Editing a minibinder against Low temperature requirement C protein

The target is Low temperature requirement C protein from Bacillota.

Target sequence: MTERQMNEVEKKARDWLVERGVTIDDIAELVYFLQVKYHPDLQLEVCKDNVDKVLRKREVQNAIITGIQLDVLAEKKLLEDPLQGIIDRDEGLYG

Starting binder sequence: MKKRKLTKKEKKEIIKEIAKDLEEGGEDFIKNPEKFSSEEWIAFAISLLGSIHRKIEEKFGVELGFGKFTHAEIAEIAFEAVKEIEKKLQ

Predicted structure:
């Protein structure tokens, strides 16, 4: 693949995943680990390519940015009520 | 918060907690893997890795940082938690 110009939303989403401890390689390795016994012909390189393709989707990028921002603010108790209280009570919604 | 590596005991504790979370919320992915698209598996992986990072910082009051060692630790915890639940569900 030739180098392409990445828009600001995609770049921000990818950078924030890394800041939260999640790299493309980590995602792909976990997906591979979970799926290879059900798909013995699965290659790690295919998993990496699929992760990259999913991260190019605007709706995925938007969801990542929104979710990470909420998680960061909630962890620091910086959200206003009622949202802060809702997230504190429903901590399982995002993981 | 202090930047540090987890102790062996802390790591084992988190693995057990994440395995319990997977049993409660991730069981369908593990028991019925063929139901889910590649996009759903990738979202699951992102959610799992992110929640491990968040749970460690909240539970132990540590700042893990974002270097290569931190990523390897989080991935190891994810693999071990999944192995634990796969054994239980087998």
């Amino acid at each position: 693949m030739t180098e392409r110009q990445m828009n600001e939303v995609e770049k921000k989403a990818r950078d924030w995943l890394v800041e939260r401890g999640v790299t493309i390689d980590d995602i792909a390795e976990l997906v591979y680990f979970l799926q290879v016994k059900y798909h013995p012909d699965l290659q790690l390189e295919v998993c990496k390519d699929n992760v990259d393709k999913v991260l190019r989707k605007r709706e995925v990028q938007n969801a990542i940015i929104t979710g990470i921002q909420l998680d960061v603010l909630a962890e620091k108790k910086l959200l206003e009520d009622p949202l802060q209280g809702i997230i504190d009570r429903d901590e399982g919604l995002y993981g | 918060m202090k930047k540090r590596k987890l102790t062996k005991k802390e790591k084992k504790e988190i693995i057990k907690e994440i395995a319990k979370d997977l049993e409660e919320g991730g069981e369908d992915f593990i028991k019925n893997p063929e139901k889910f698209s590649s996009e759903e598996w990738i979202a699951f992986a992102i959610s799992l890795l992110g929640s491990i990072h968040r749970k460690i910082e909240e539970k132990f009051g540590v700042e893990l940082g974002f270097g290569k060692f931190t990523h390897a630790e989080i991935a190891e915890i994810a693999f071990e938690a999944v192995k634990e639940i796969e054994k239980k569900l087998q």

Every structure and every effect on binding described here comes from computation, not from an experiment.

The first step is A45L in the binder's helix 3, and the complex is predicted to bind less tightly than the starting one. A45 rests against target I27 and L30, while the leucine variant cannot be placed reliably. Crowding is a possible cause, and the starting binder remains the working design.

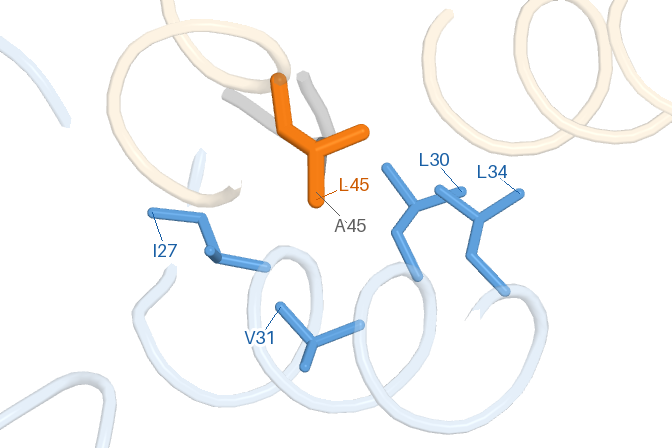
A45L beside target I27, L30, V31 and L34, with the old side chain gray, the new one orange and target residues blue. Here and below, any dashes link polar atoms that lie close in one sampled model; the text follows the consensus of the predictions, so the two can differ.

E86D, in helix 4, leaves the binder's predicted hold about as it was. E86 forms a salt bridge with target K37, but the variant's structure is too uncertain to show whether the shorter aspartate does too. E86 stays.

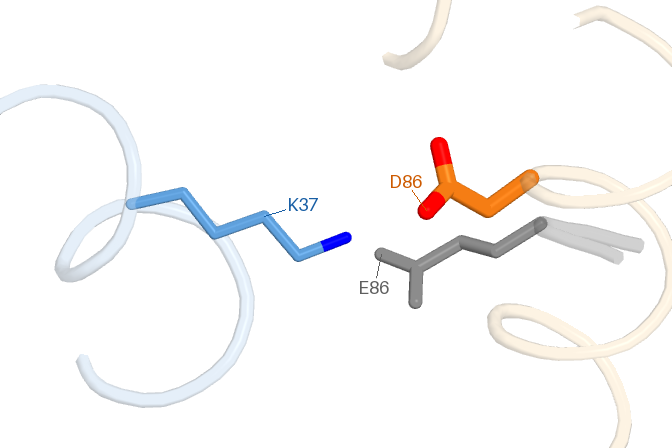
E86D with target K37.

The binder carrying W41I, in helix 3, is predicted to far outperform the working design. Tryptophan contacts target V31, L34 and Q35, and isoleucine keeps V31 and Q35. Binder I30 now reaches target L34, while binder K31 makes a backbone hydrogen bond to target Y38 and binder E34 lies against that tyrosine. Helix 4 gives up some packing at A78 and V82. The smaller side chain probably lets helix 2 and the following loop settle onto the target. W41I is carried forward.

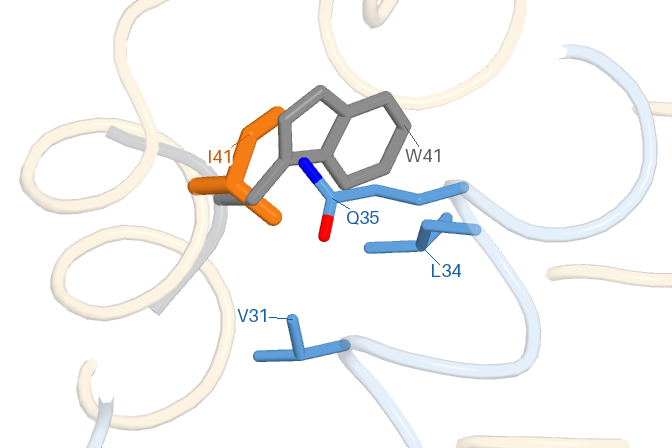
W41I with target V31, L34 and Q35.

In the modelled complex, the I42L variant binds far less favorably than the working design. I42, in helix 3, nestles among target V31, N50, V51 and V54, and leucine gives no dependable binding arrangement. Since the two are isomers, the site seems to care about where the side chain branches. I42 stays.

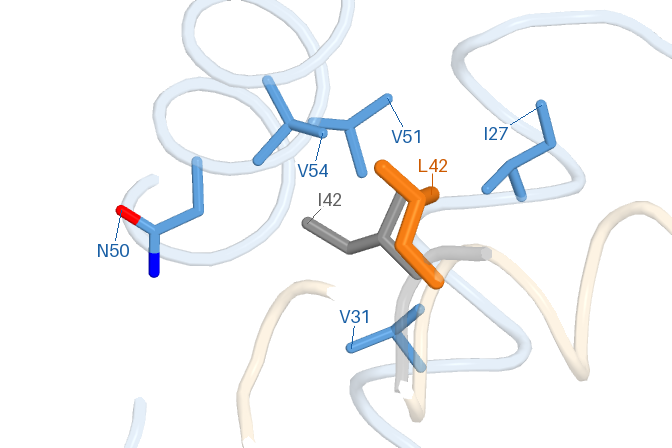
I42L among target I27, V31, N50, V51 and V54.

For G26A, in helix 2, predicted affinity is far lower than the working design's. Neither residue steadily touches the target, yet binder I30, K31 and E34 lose their contacts as A78 and V82 regain theirs. Glycine may permit a backbone shape or tight internal packing that positions this segment, and it is retained.

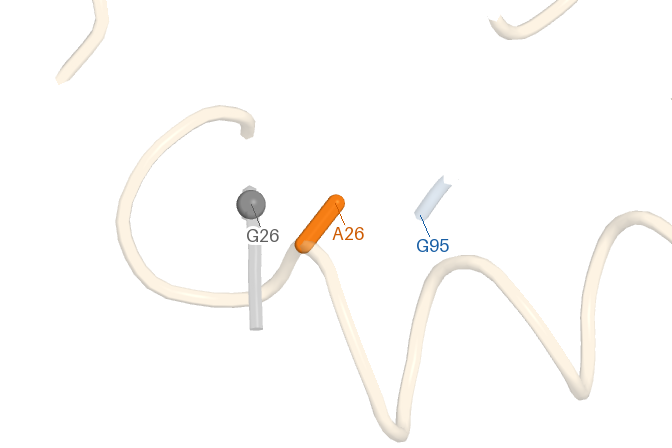
G26A with target G95.

With E17D in helix 1 and E24P in the loop after it, the complex is predicted to bind more tightly than the working design. Neither position has a lasting target contact before or after, so the contacts do not explain the gain, and neither edit can be credited alone. Both are carried forward.

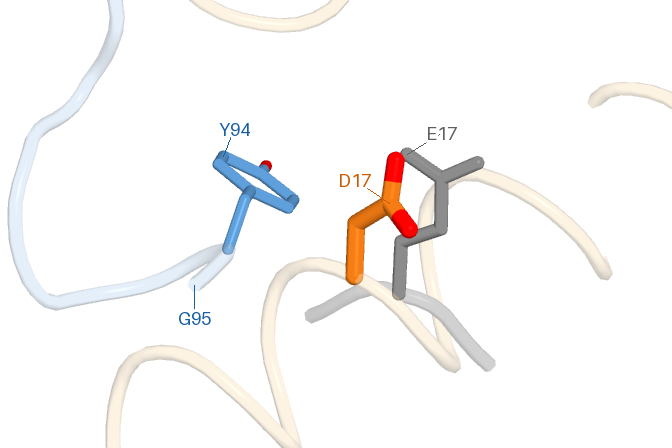
E17D with target Y94 and G95.

I41W leaves the predicted hold far looser than the working design's. The restored tryptophan touches target L34 and Q35 instead of V31 and Q35, and the binder shifts. Binder L48, H71 and A78 gain contacts, but I30, K31 and E34 lose theirs with target L34 and Y38. This supports the idea that bulk here holds that segment away. I41 stays.

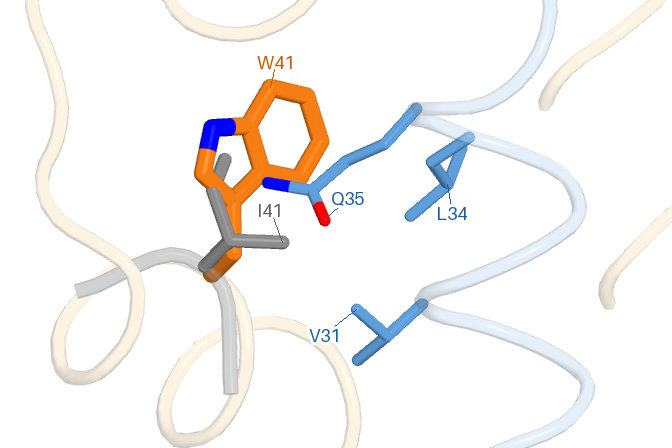
I41W with target V31, L34 and Q35.

The binder carrying R54L in helix 3 and F79W in helix 4 is predicted to fall far short of the working design. R54 makes a salt bridge with target D71 and a hydrogen bond to the backbone of target I87, while F79 sits against target E29, L30 and F33. The variant has no trustworthy placement. Leucine cannot make those polar bonds and tryptophan may be too large, but this step cannot separate the two. Both are dropped.

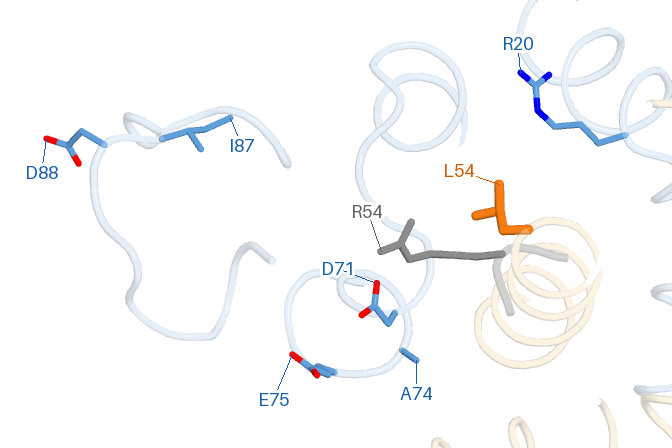
R54L near target R20, D71, E75 and I87.

In simulations, the L49I variant binds far less favorably than the working design. L49, in helix 3, spans target V22, D26, I27 and L30, and isoleucine misses L30. Binder I30, E34 and I74 also lose packing, although L48 and H71 gain some. Branching nearer the backbone apparently suits this surface poorly, so L49 stays.

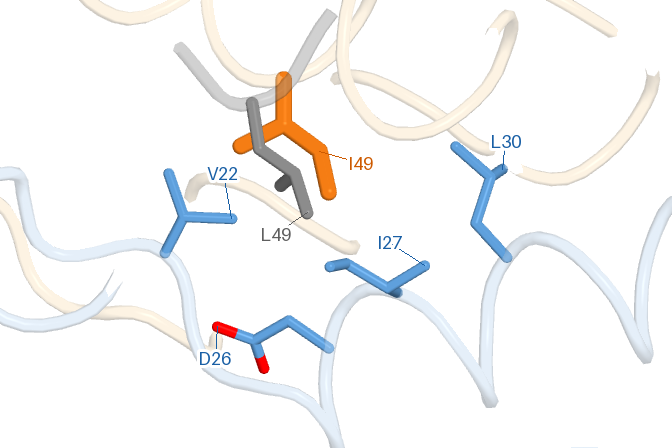
L49I with target V22, D26, I27 and L30.

For F44I with L48Q, both in helix 3, computed affinity is far lower than the working design's. F44 leans on target L34 and L48 just grazes target L30, while the variant's position is uncertain. Either the lost ring or the added polar group could disturb this hydrophobic patch. Neither edit is kept.

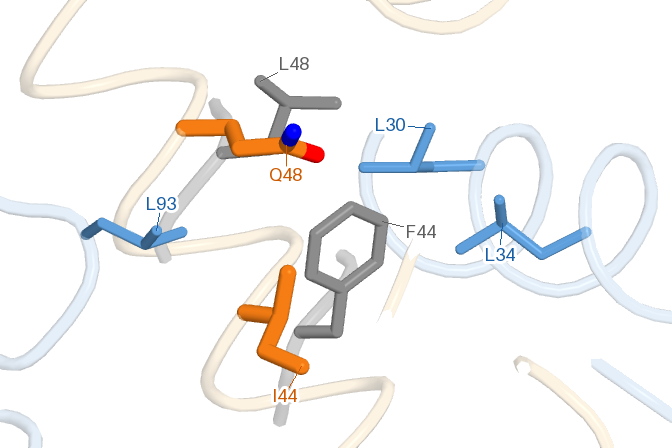
F44I and L48Q with target L30, L34 and L93.

The complex with G50L, in helix 3, is predicted to bind more tightly than the working design. Glycine only brushes target V22 and D71, whereas leucine reaches target L17, R20, V22 and I68. It appears to fill a vacant, largely hydrophobic pocket, outweighing a new close approach between the negative charges of binder D21 and target E91. G50L is carried forward.

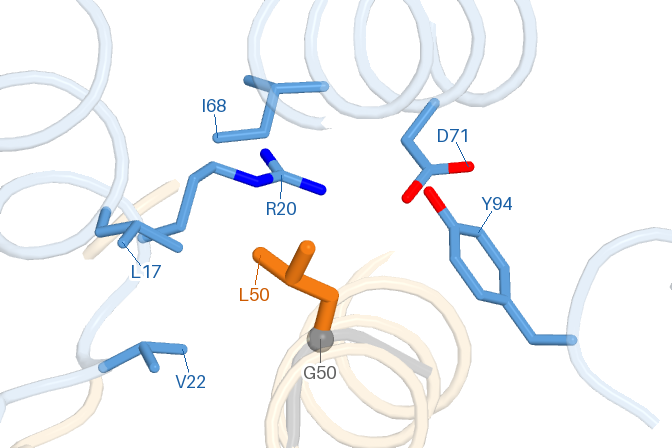
G50L among target L17, R20, V22, I68 and D71.

L50I leaves the predicted hold far looser than the working design's. Isoleucine keeps target L17 and adds W16, but loses R20, V22 and I68. Hydrophobicity alone seems insufficient without leucine's shape, and L50 stays.

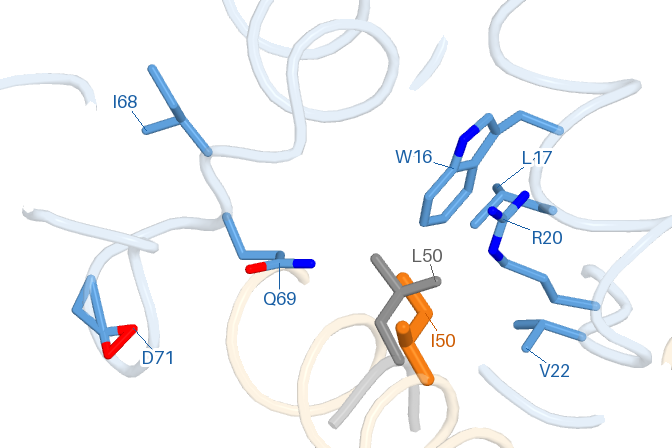
L50I among target W16, L17, R20, V22 and I68.

The binder carrying I46E, in helix 3, is predicted to underperform the working design. Glutamate keeps isoleucine's contacts with target I27 and I64 and adds L17, while binder E39 stops packing against target K57. Burying a charge among hydrocarbon side chains probably costs more than the extra contact returns. I46 stays.

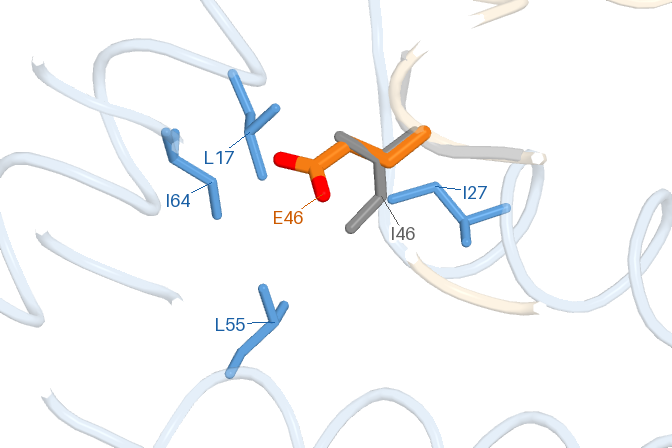
I46E with target L17, I27, L55 and I64.

In the modelled complex, the I42F variant binds far less favorably than the working design. The ring keeps target V51 and V54 and trades V31 and N50 for I27, L55 and V60, while binder E39 comes off target V54. Together with I42L, this suggests that isoleucine's particular fit matters more than reach. The edit is dropped.

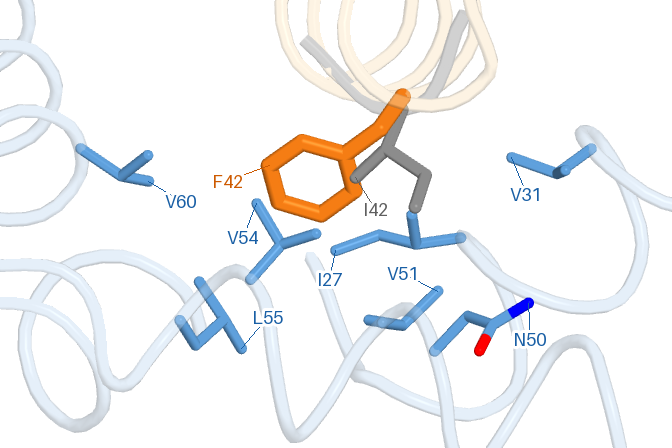
I42F among target I27, V31, N50, V51, V54, L55 and V60.

For the loop edit E34Q together with A45L, predicted affinity is similar to the working design's. Glutamine lies against target Y38 as glutamate does, and L45 extends from target L30 to V31 and L34. Among other changes, binder K55 gains a salt bridge with target D90, while binder I41 loses target V31 and binder K31 loses its bond to Y38. Leucine is thus tolerated here, unlike in the first step, whether because of E34Q or the edits adopted since. Neither edit is kept.

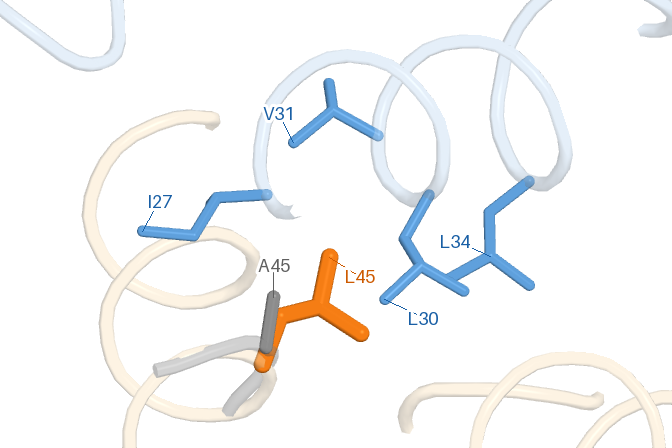
A45L with target I27, L30, V31 and L34.

The complex with H71T, in helix 4, is predicted to bind less tightly than the working design. Both residues contact target G21 and T23, but only histidine hydrogen-bonds to target D26. Threonine is probably too short to do so, and H71 stays.

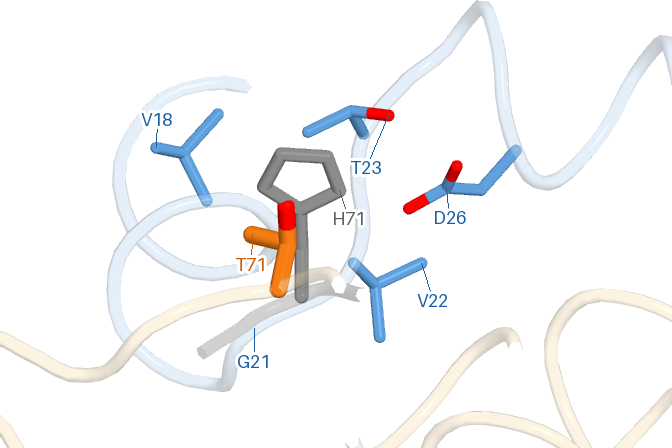
H71T near target G21, T23 and D26.

F29I, in helix 2, leaves the predicted hold about level with the working design's. Phenylalanine only skims target L34, and isoleucine has no persistent contact. Binder I30 also loses target L34, suggesting that this contact alone is not decisive. F29 stays.

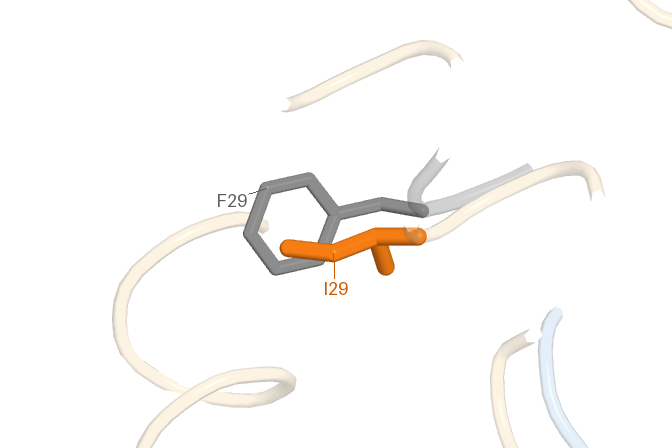
F29I, with no target residue close enough to be drawn.

The binder carrying G25N in a loop and S38N in helix 3 is predicted to roughly match the working design. N25 reaches target Y94, where glycine has no steady partner. N38 hydrogen-bonds to target Q35, replacing serine's faint contact with Q35 and N50. These polar contacts may do little more than replace ones with water, and neither edit is kept.

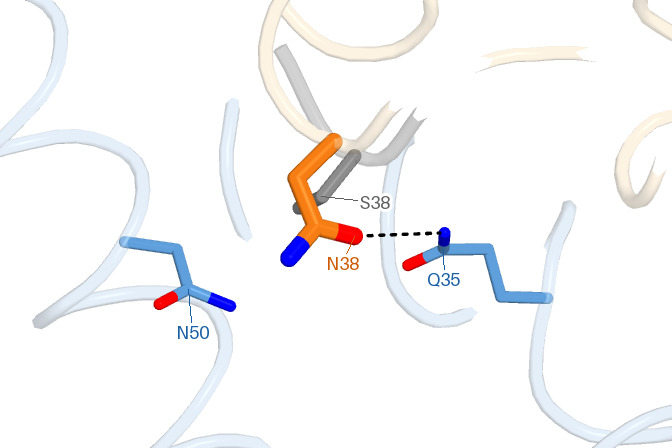
S38N with target Q35 and N50.

The best design overall carries E17D, E24P, W41I and G50L. It is predicted to bind far better than the starting binder, with a confidently modelled interface.

Final binder sequence: MKKRKLTKKEKKEIIKDIAKDLEPGGEDFIKNPEKFSSEEIIAFAISLLLSIHRKIEEKFGVELGFGKFTHAEIAEIAFEAVKEIEKKLQ

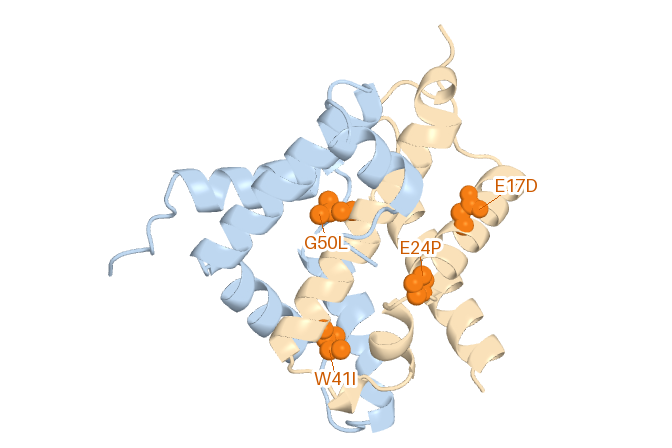
The whole final complex, with the target pale blue, the binder pale orange and the side chains that differ from the start as orange spheres.

Against this target, the predictions favor closely fitted hydrophobic side chains along binder helix 3. They prefer isoleucine at 41 against target V31 and Q35, at 42 against target V31, V51 and V54, and at 46 against target I27 and I64. Leucine is preferred at 49, across target V22, I27 and L30, and at 50, in the pocket formed by target L17, R20, V22 and I68.

Around that core, they favor keeping binder G26, the approach of binder residues 31 to 34 to target Y38, and a histidine at 71 that bonds to target D26. Binder F44 and F79 cover the target's L30 to L34 stretch and binder R54 pairs with target D71, so these look worth keeping, although each is only tested in a paired edit. The predictions argue against bulky rings at 41 or 42, a negative charge at 46, and treating leucine and isoleucine as interchangeable at 42, 49 or 50.